Side-chain changes in a minibinder against nitroreductase

The binder covers a mixed surface of nitroreductase, where helices, strands and several loops come together and aromatic and aliphatic side chains lie among polar and charged ones. The binder is a 70-residue miniprotein with three helices. All the structures and effects described here come from computer models, and none has been checked by experiment.

The target sequence is: MALQGEYAPSTSDWARKQAETIEESGGTTGTSLNGMAVIVLTTVGAKSGKLRKSPLMRVEHDGEYLAVASLGGAPKNPQWYHNVVAHPEVDVRDGEQVGSYTAREISGAERDIWWERAVAAFPNYADYATKTSRVIPLFVLTPNN

The starting binder sequence is: SIKALIDFYLNKAIKMAEKIRARYKAGKSGSKLYKKEQKELDEFVDSAIKKGYISPQDAFELFAFIESEQ

A model of the two together, with the target as the first chain:
Amino acid sequence: MALQGEYAPSTSDWARKQAETIEESGGTTGTSLNGMAVIVLTTVGAKSGKLRKSPLMRVEHDGEYLAVASLGGAPKNPQWYHNVVAHPEVDVRDGEQVGSYTAREISGAERDIWWERAVAAFPNYADYATKTSRVIPLFVLTPNN
Amino acid sequence: SIKALIDFYLNKAIKMAEKIRARYKAGKSGSKLYKKEQKELDEFVDSAIKKGYISPQDAFELFAFIESEQ
């Protein structure tokens, strides 16, 4: 079942407009940026309890999606990371498809496999791993069916 | 080198985002200066993406970092 609640828009126009364009078009526009496919992750704010929308690059395999908590080697995680840890039930919009998913942080061999998929989609991730001692958290989003 | 340009653009974007985050955490996200700095980061990132030095994912994560509680 899709998440319900008050939407709390980002104070950053660039990311907010990307997610809002996708959502307002019903997933028919805004789903590509510089040749890269974009999905929208909806999370529950860890502190506020309000709905947050985060555009992410699309990394998909067999109906599951990857959320990469990376910031080019920066020392801190993005806000949606904290939201997902606090409330692992999320929505994913992939184009016109919207569904309910459960986030699960992955490790070991499973993490290595998904990391290779992420690097295949966005080669810059290989550089990120060399720039930080922070282990980049990866979450697999599994559909709730 | 292309790698050096990627590093330059990304590091500058991170520094800009850290400054904006400091204002956000100080409760100043409604100020004229905050909005100006946000616009400057938007324009820098948009240009960097068009040039191929910052990926869209980098940009998404920078903006998510600004409002991070941790």

Each mutant is made from the best design so far, called the baseline, and is compared with it. The first baseline is the starting binder.

Should L62S be adopted, the target is predicted to be held far more weakly. In the binder's third helix, L62 packs against target L71. The small, polar serine hardly reaches that residue, and the binder shifts, with its Y34 leaving target T11. The loss of a leucine-to-leucine hydrophobic contact is the likely cause, and the mutation is discarded.

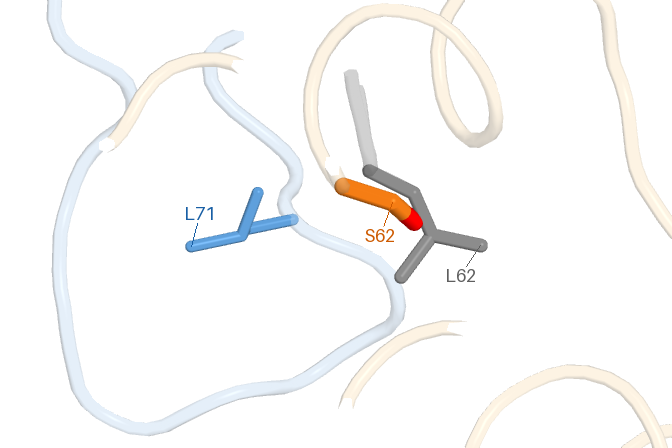
L62S is shown beside target L71, with the old side chain in gray, the new one in orange and the target in blue. Throughout, dashed lines are the polar contacts of just the one model drawn; the text counts only contacts that most of the models share.

Owing to A59E, the modelled complex weakens greatly. Both alanine and glutamate at this third-helix position lie against target W14, but in the mutant the binder's I49 loses its own contact with that ring. A larger, charged side chain probably crowds a spot suited to a methyl group. Alanine stays.

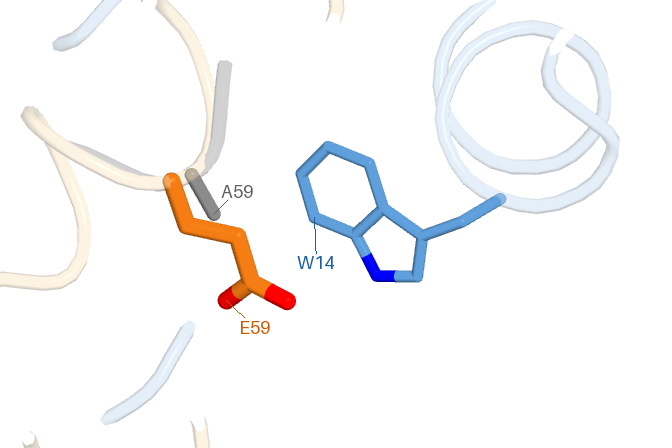
A59E is shown with target W14.

Should Y34R be made, recognition of the target is expected to deteriorate sharply. From the binder's second helix, Y34 packs against target T11 and forms a hydrogen bond with it, whereas arginine only grazes it. The flexible, charged chain seems a poor substitute for a rigid ring with a hydroxyl, so tyrosine is kept.

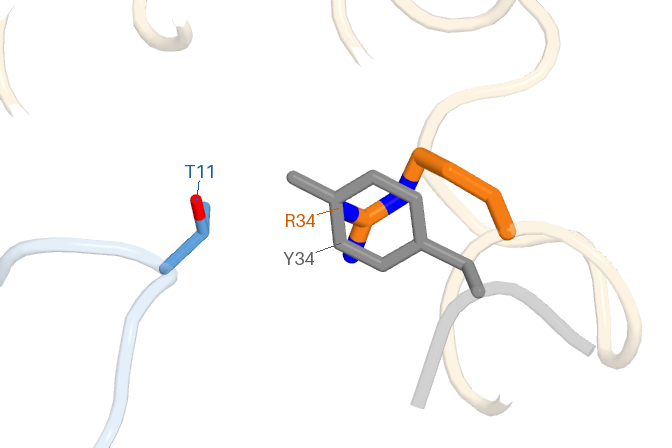
Y34R is shown with target T11.

Next comes L62R, and against the baseline this mutant is predicted to bind far more weakly. No reliable binding arrangement emerges, so no new contacts can be described. Together with the serine result, this suggests that the site facing target L71 needs nonpolar bulk, which length alone does not supply. Leucine remains.

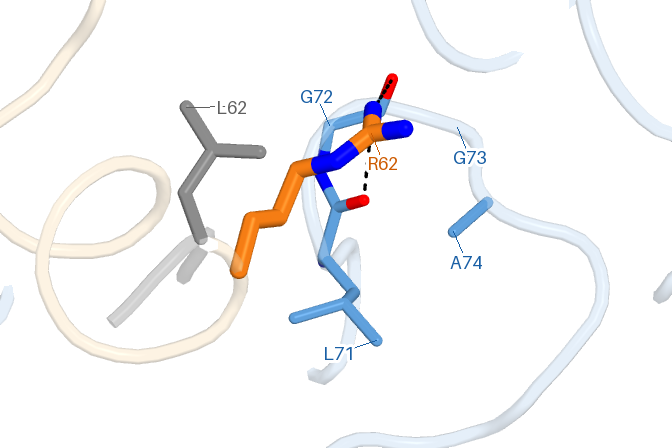
L62R is shown with target L71, G72, G73 and A74.

Q38L in the binder weakens predicted binding. Q38, in the second helix, rests against target S12, while leucine makes only glancing contact with T11 and S12. The neighboring binder residue Y34 also stops packing on T11. These hydroxyl-bearing target residues may suit an amide better than a branched hydrocarbon, and the baseline is unchanged.

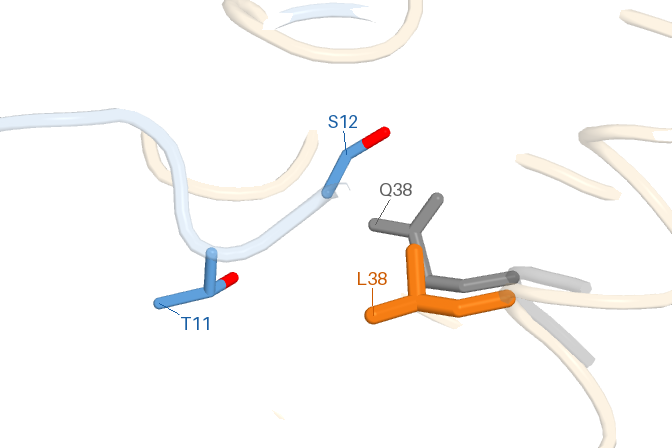
Q38L is shown with target T11 and S12.

Judged against the baseline, the E69Y mutant's predicted hold on the target is neither appreciably firmer nor looser. In the binder's C-terminal tail, E69 touches target K47 and Q79, and its backbone hydrogen-bonds to Q79. Tyrosine retains only the K47 contact. New hydrogen bonds from binder Q38 and D42 to target T11 and S12 may compensate. The mutation is not carried forward.

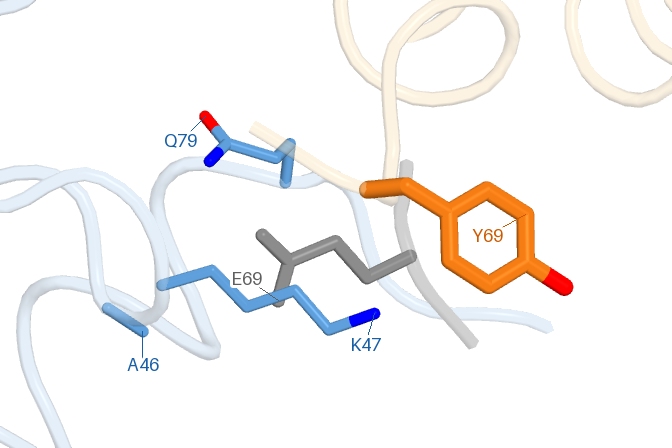
E69Y is shown with target A46, K47 and Q79.

Should F60V be adopted, the target is expected to be held much more weakly. From the third helix, binder F60 fills a largely nonpolar pocket lined by target W14, Q18, L33, V38, P55 and L56. With valine, the complex cannot be modelled with confidence. Valine is hydrophobic too, but is presumably too short to fill the space, so phenylalanine stays.

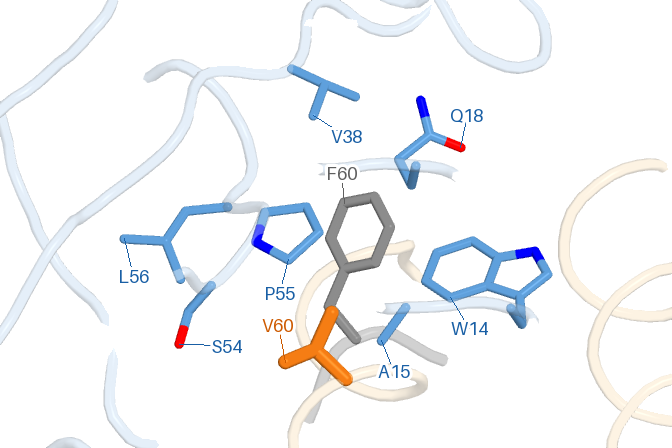
F60V is shown with target W14, A15, Q18, V38, S54, P55 and L56.

Owing to Q38K, the predicted complex weakens. Lysine gives up glutamine's packing on target S12 and merely brushes T11. The binder moves, and its Y34 loses both its packing and its hydrogen bond at T11. Since neither leucine nor lysine matches glutamine, the position seems to need a particular fit beyond simple polarity. The mutant is set aside.

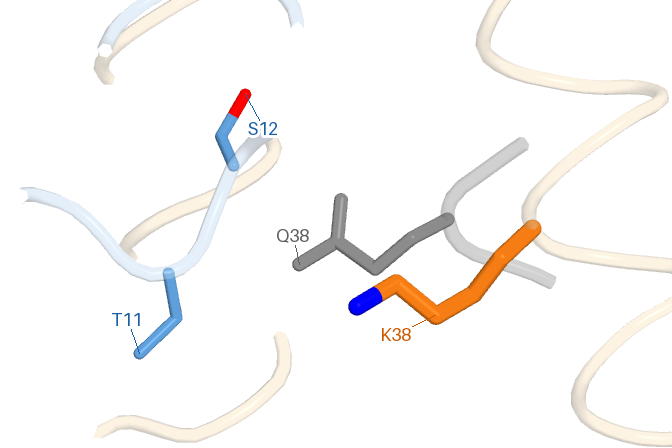
Q38K is shown with target T11 and S12.

Should S68A be made, recognition of the target is predicted to improve. Just past the binder's third helix, S68 hydrogen-bonds to target H82 and the backbone of N77. Alanine forms neither bond and only skims Q79, so the local contacts do not explain the gain. Elsewhere, binder Q38 and D42 form hydrogen bonds to target T11 and S12, although these also appear with E69Y without a net benefit. S68A is carried forward as the new baseline.

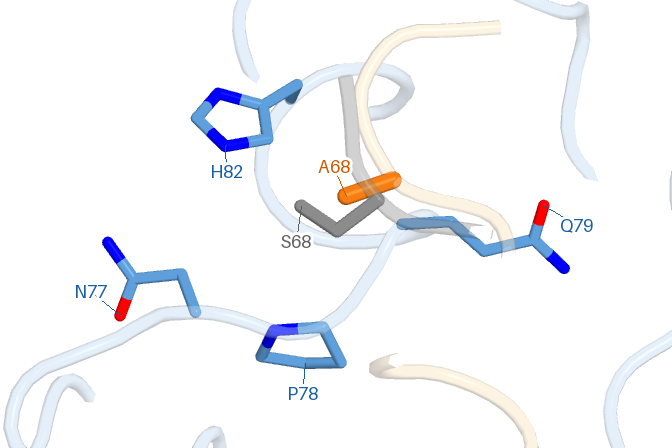
S68A is shown with target N77, P78, Q79 and H82.

Set against this new baseline, the Q38M mutant is predicted to bind far more weakly. Binder Q38 now packs on target T11 and S12 and hydrogen-bonds to T11. Methionine keeps only the packing on S12, and binder Y34 loses its hydrogen bond to T11 as well. Glutamine is retained, and its amide, which all three replacements lack, is probably what suits this polar loop.

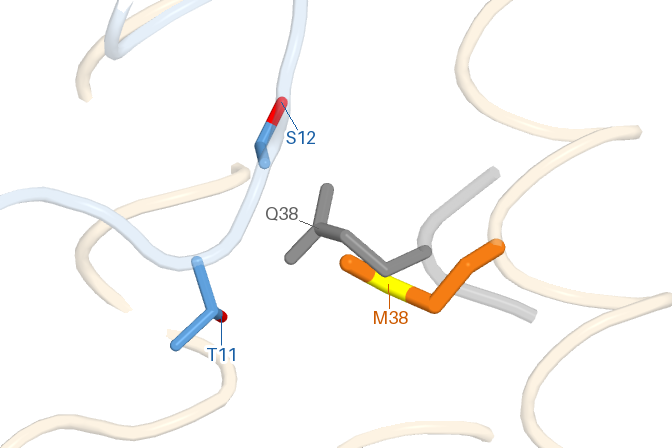
Q38M is shown with target T11 and S12.

F60Y in the binder weakens computed binding. Tyrosine preserves most of phenylalanine's contacts in the pocket but loses target L33. Its ring plausibly explains why it fares less badly than valine, while its hydroxyl may be awkward to accommodate among nonpolar side chains. The baseline keeps F60.

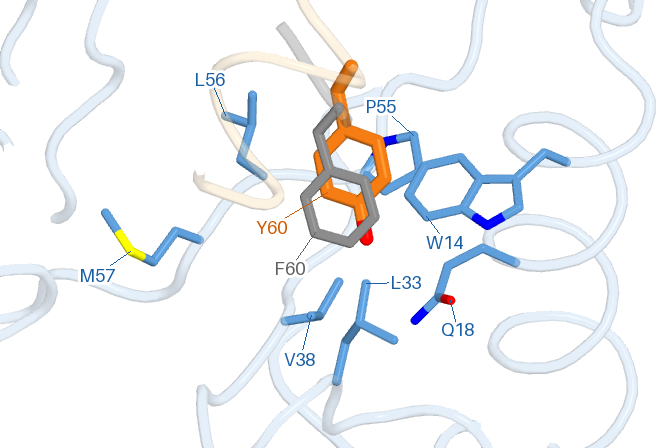
F60Y is shown with target W14, Q18, L33, V38, P55, L56 and M57.

Judged against the baseline, the L10S mutant's modelled hold is much looser. L10, in the binder's first helix, packs against target Y128. Serine makes only faint contact with G72, Y128 and K131, and the nearby salt bridge from binder K3 to target D127 disappears. The aromatic ring probably needs a larger nonpolar partner, so leucine stays.

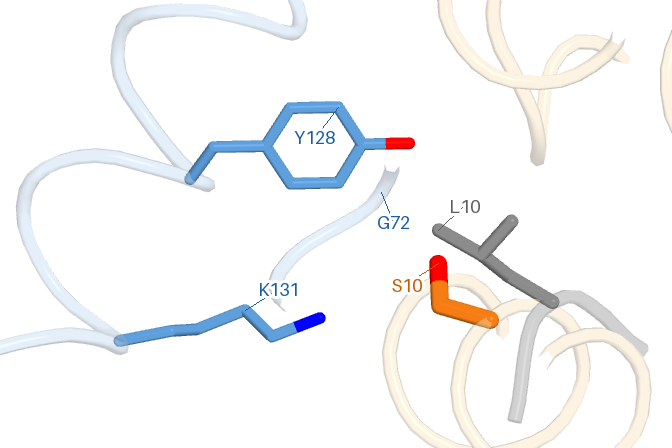
L10S is shown with target G72, Y128 and K131.

Should F63K be adopted, the target is predicted to be held far more weakly. Binder F63, in the third helix, lies across target S12, W14 and A15. Lysine touches only S12, and the binder changes position. A narrow, charged chain apparently cannot cover the tryptophan and alanine as a ring does, and the mutation is dropped.

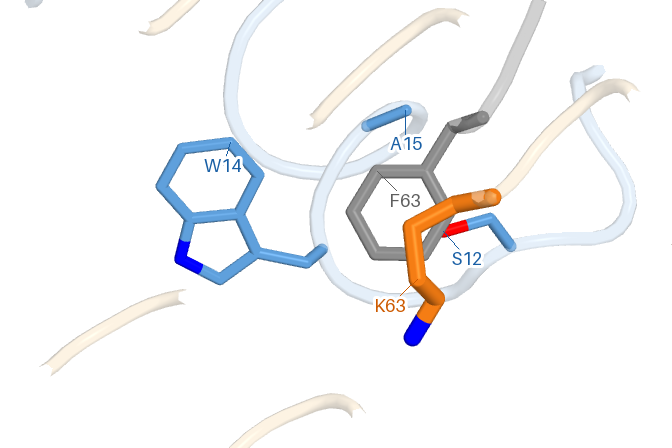
F63K is shown with target S12, W14 and A15.

Owing to L10K, the computed complex weakens greatly. Lysine still packs on target Y128, as leucine does, so the survival of that contact is not enough. Its positive charge may be unwelcome near target K131. With serine also disfavored, the simplest inference is that this binder position needs a substantial hydrophobic side chain. L10 is retained.

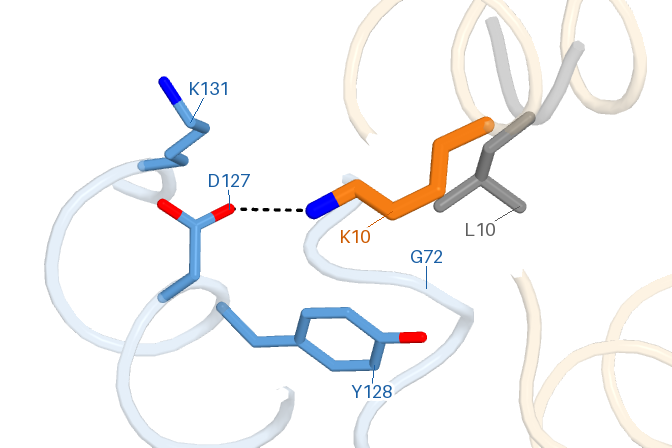
L10K is shown with target G72, D127, Y128 and K131.

Should F65W be made, recognition of the target is expected to improve greatly. In the binder's third helix, F65 packs on target L71 and K76, whereas tryptophan packs on K76 alone. The binder settles into a new position: its Y34 leaves target T11, but its I6 gains N124 and its L10 gains G72 and K131. The larger ring may sit well against lysine, though the benefit could also come from the closer fit of the first helix. F65W joins S68A in the baseline.

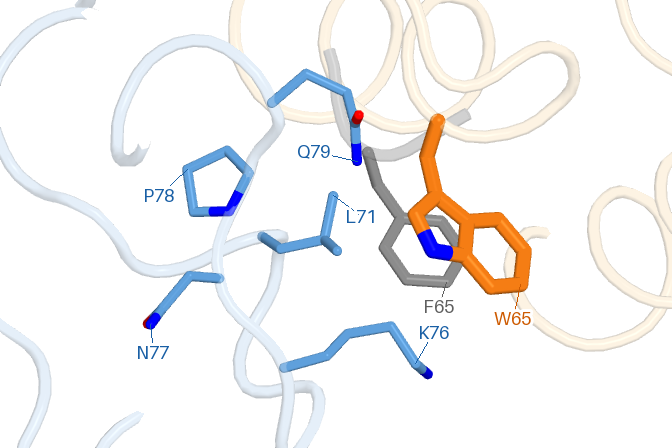
F65W is shown with target L71, K76, N77, P78 and Q79.

Compared with this baseline, the F63L mutant is predicted to bind more weakly. Leucine keeps phenylalanine's contacts with target S12 and W14 but misses A15. The binder also loses W65's packing and E18's salt bridge, both at target K76. As with lysine, incomplete coverage of the patch is a likely cause, though leucine covers more of it. Phenylalanine remains.

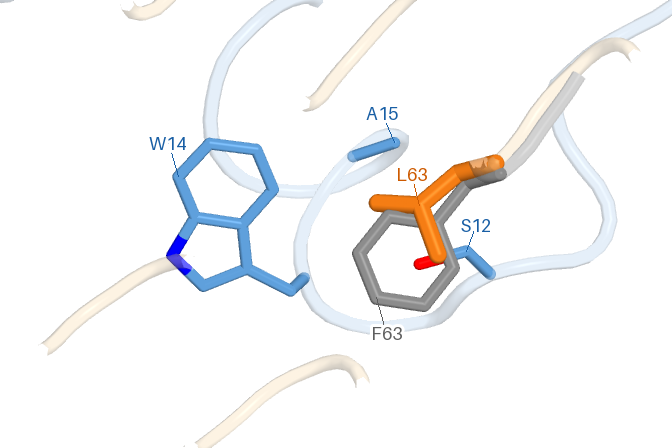
F63L is shown with target S12, W14 and A15.

E67A in the binder greatly weakens predicted binding. Near the end of the third helix, E67 hydrogen-bonds to target T11. Alanine still touches T11 but has no side-chain acceptor, and the distant hydrogen bond from binder N11 to target K131 is lost too. The carboxylate probably helps hold the helix in register, and it is kept.

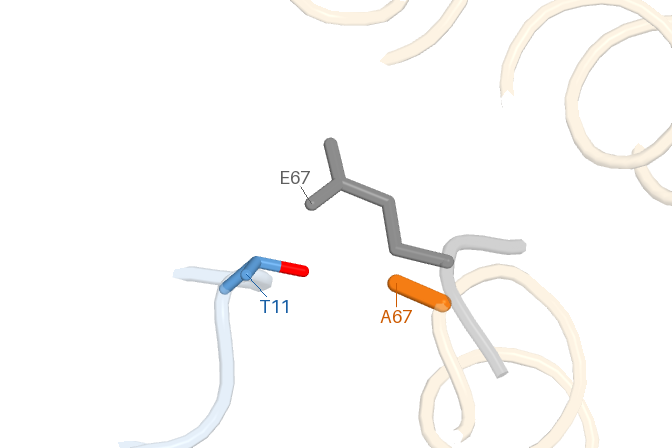
E67A is shown with target T11.

The best design overall is therefore F65W+S68A. It is predicted to bind far better than the starting binder, and its interface is modelled with confidence.

Its sequence is: SIKALIDFYLNKAIKMAEKIRARYKAGKSGSKLYKKEQKELDEFVDSAIKKGYISPQDAFELFAWIEAEQ

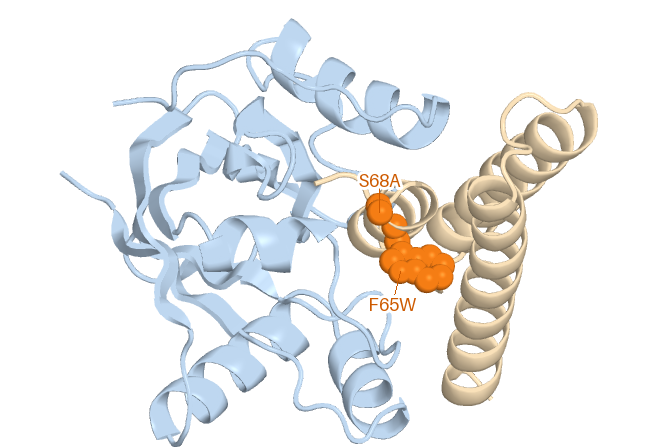
The final complex is shown with the target in pale blue, the binder in pale orange and the side chains changed by F65W+S68A as orange spheres.

The predictions favor a binder whose third helix presents a well-fitted nonpolar face to this target. That face has a small alanine at position 59 against target W14, phenylalanine at 60 near A15, S54 and P55, leucine at 62 against L71, phenylalanine at 63 across S12, W14 and A15, and tryptophan at 65 against K76. Leucine at binder position 10 adds support at target Y128.

Around this core, the models favor glutamate at binder position 67 to bond with target T11, and alanine over serine at 68. Glutamine at 38 and tyrosine at 34 are preferred to the replacements tried, although neither contacts the target in the final arrangement. Position 69 tolerates tyrosine in the starting design. The changes to avoid are charged or small polar side chains at the nonpolar positions, smaller replacements for either phenylalanine, an added hydroxyl at 60, and removal of the carboxylate at 67.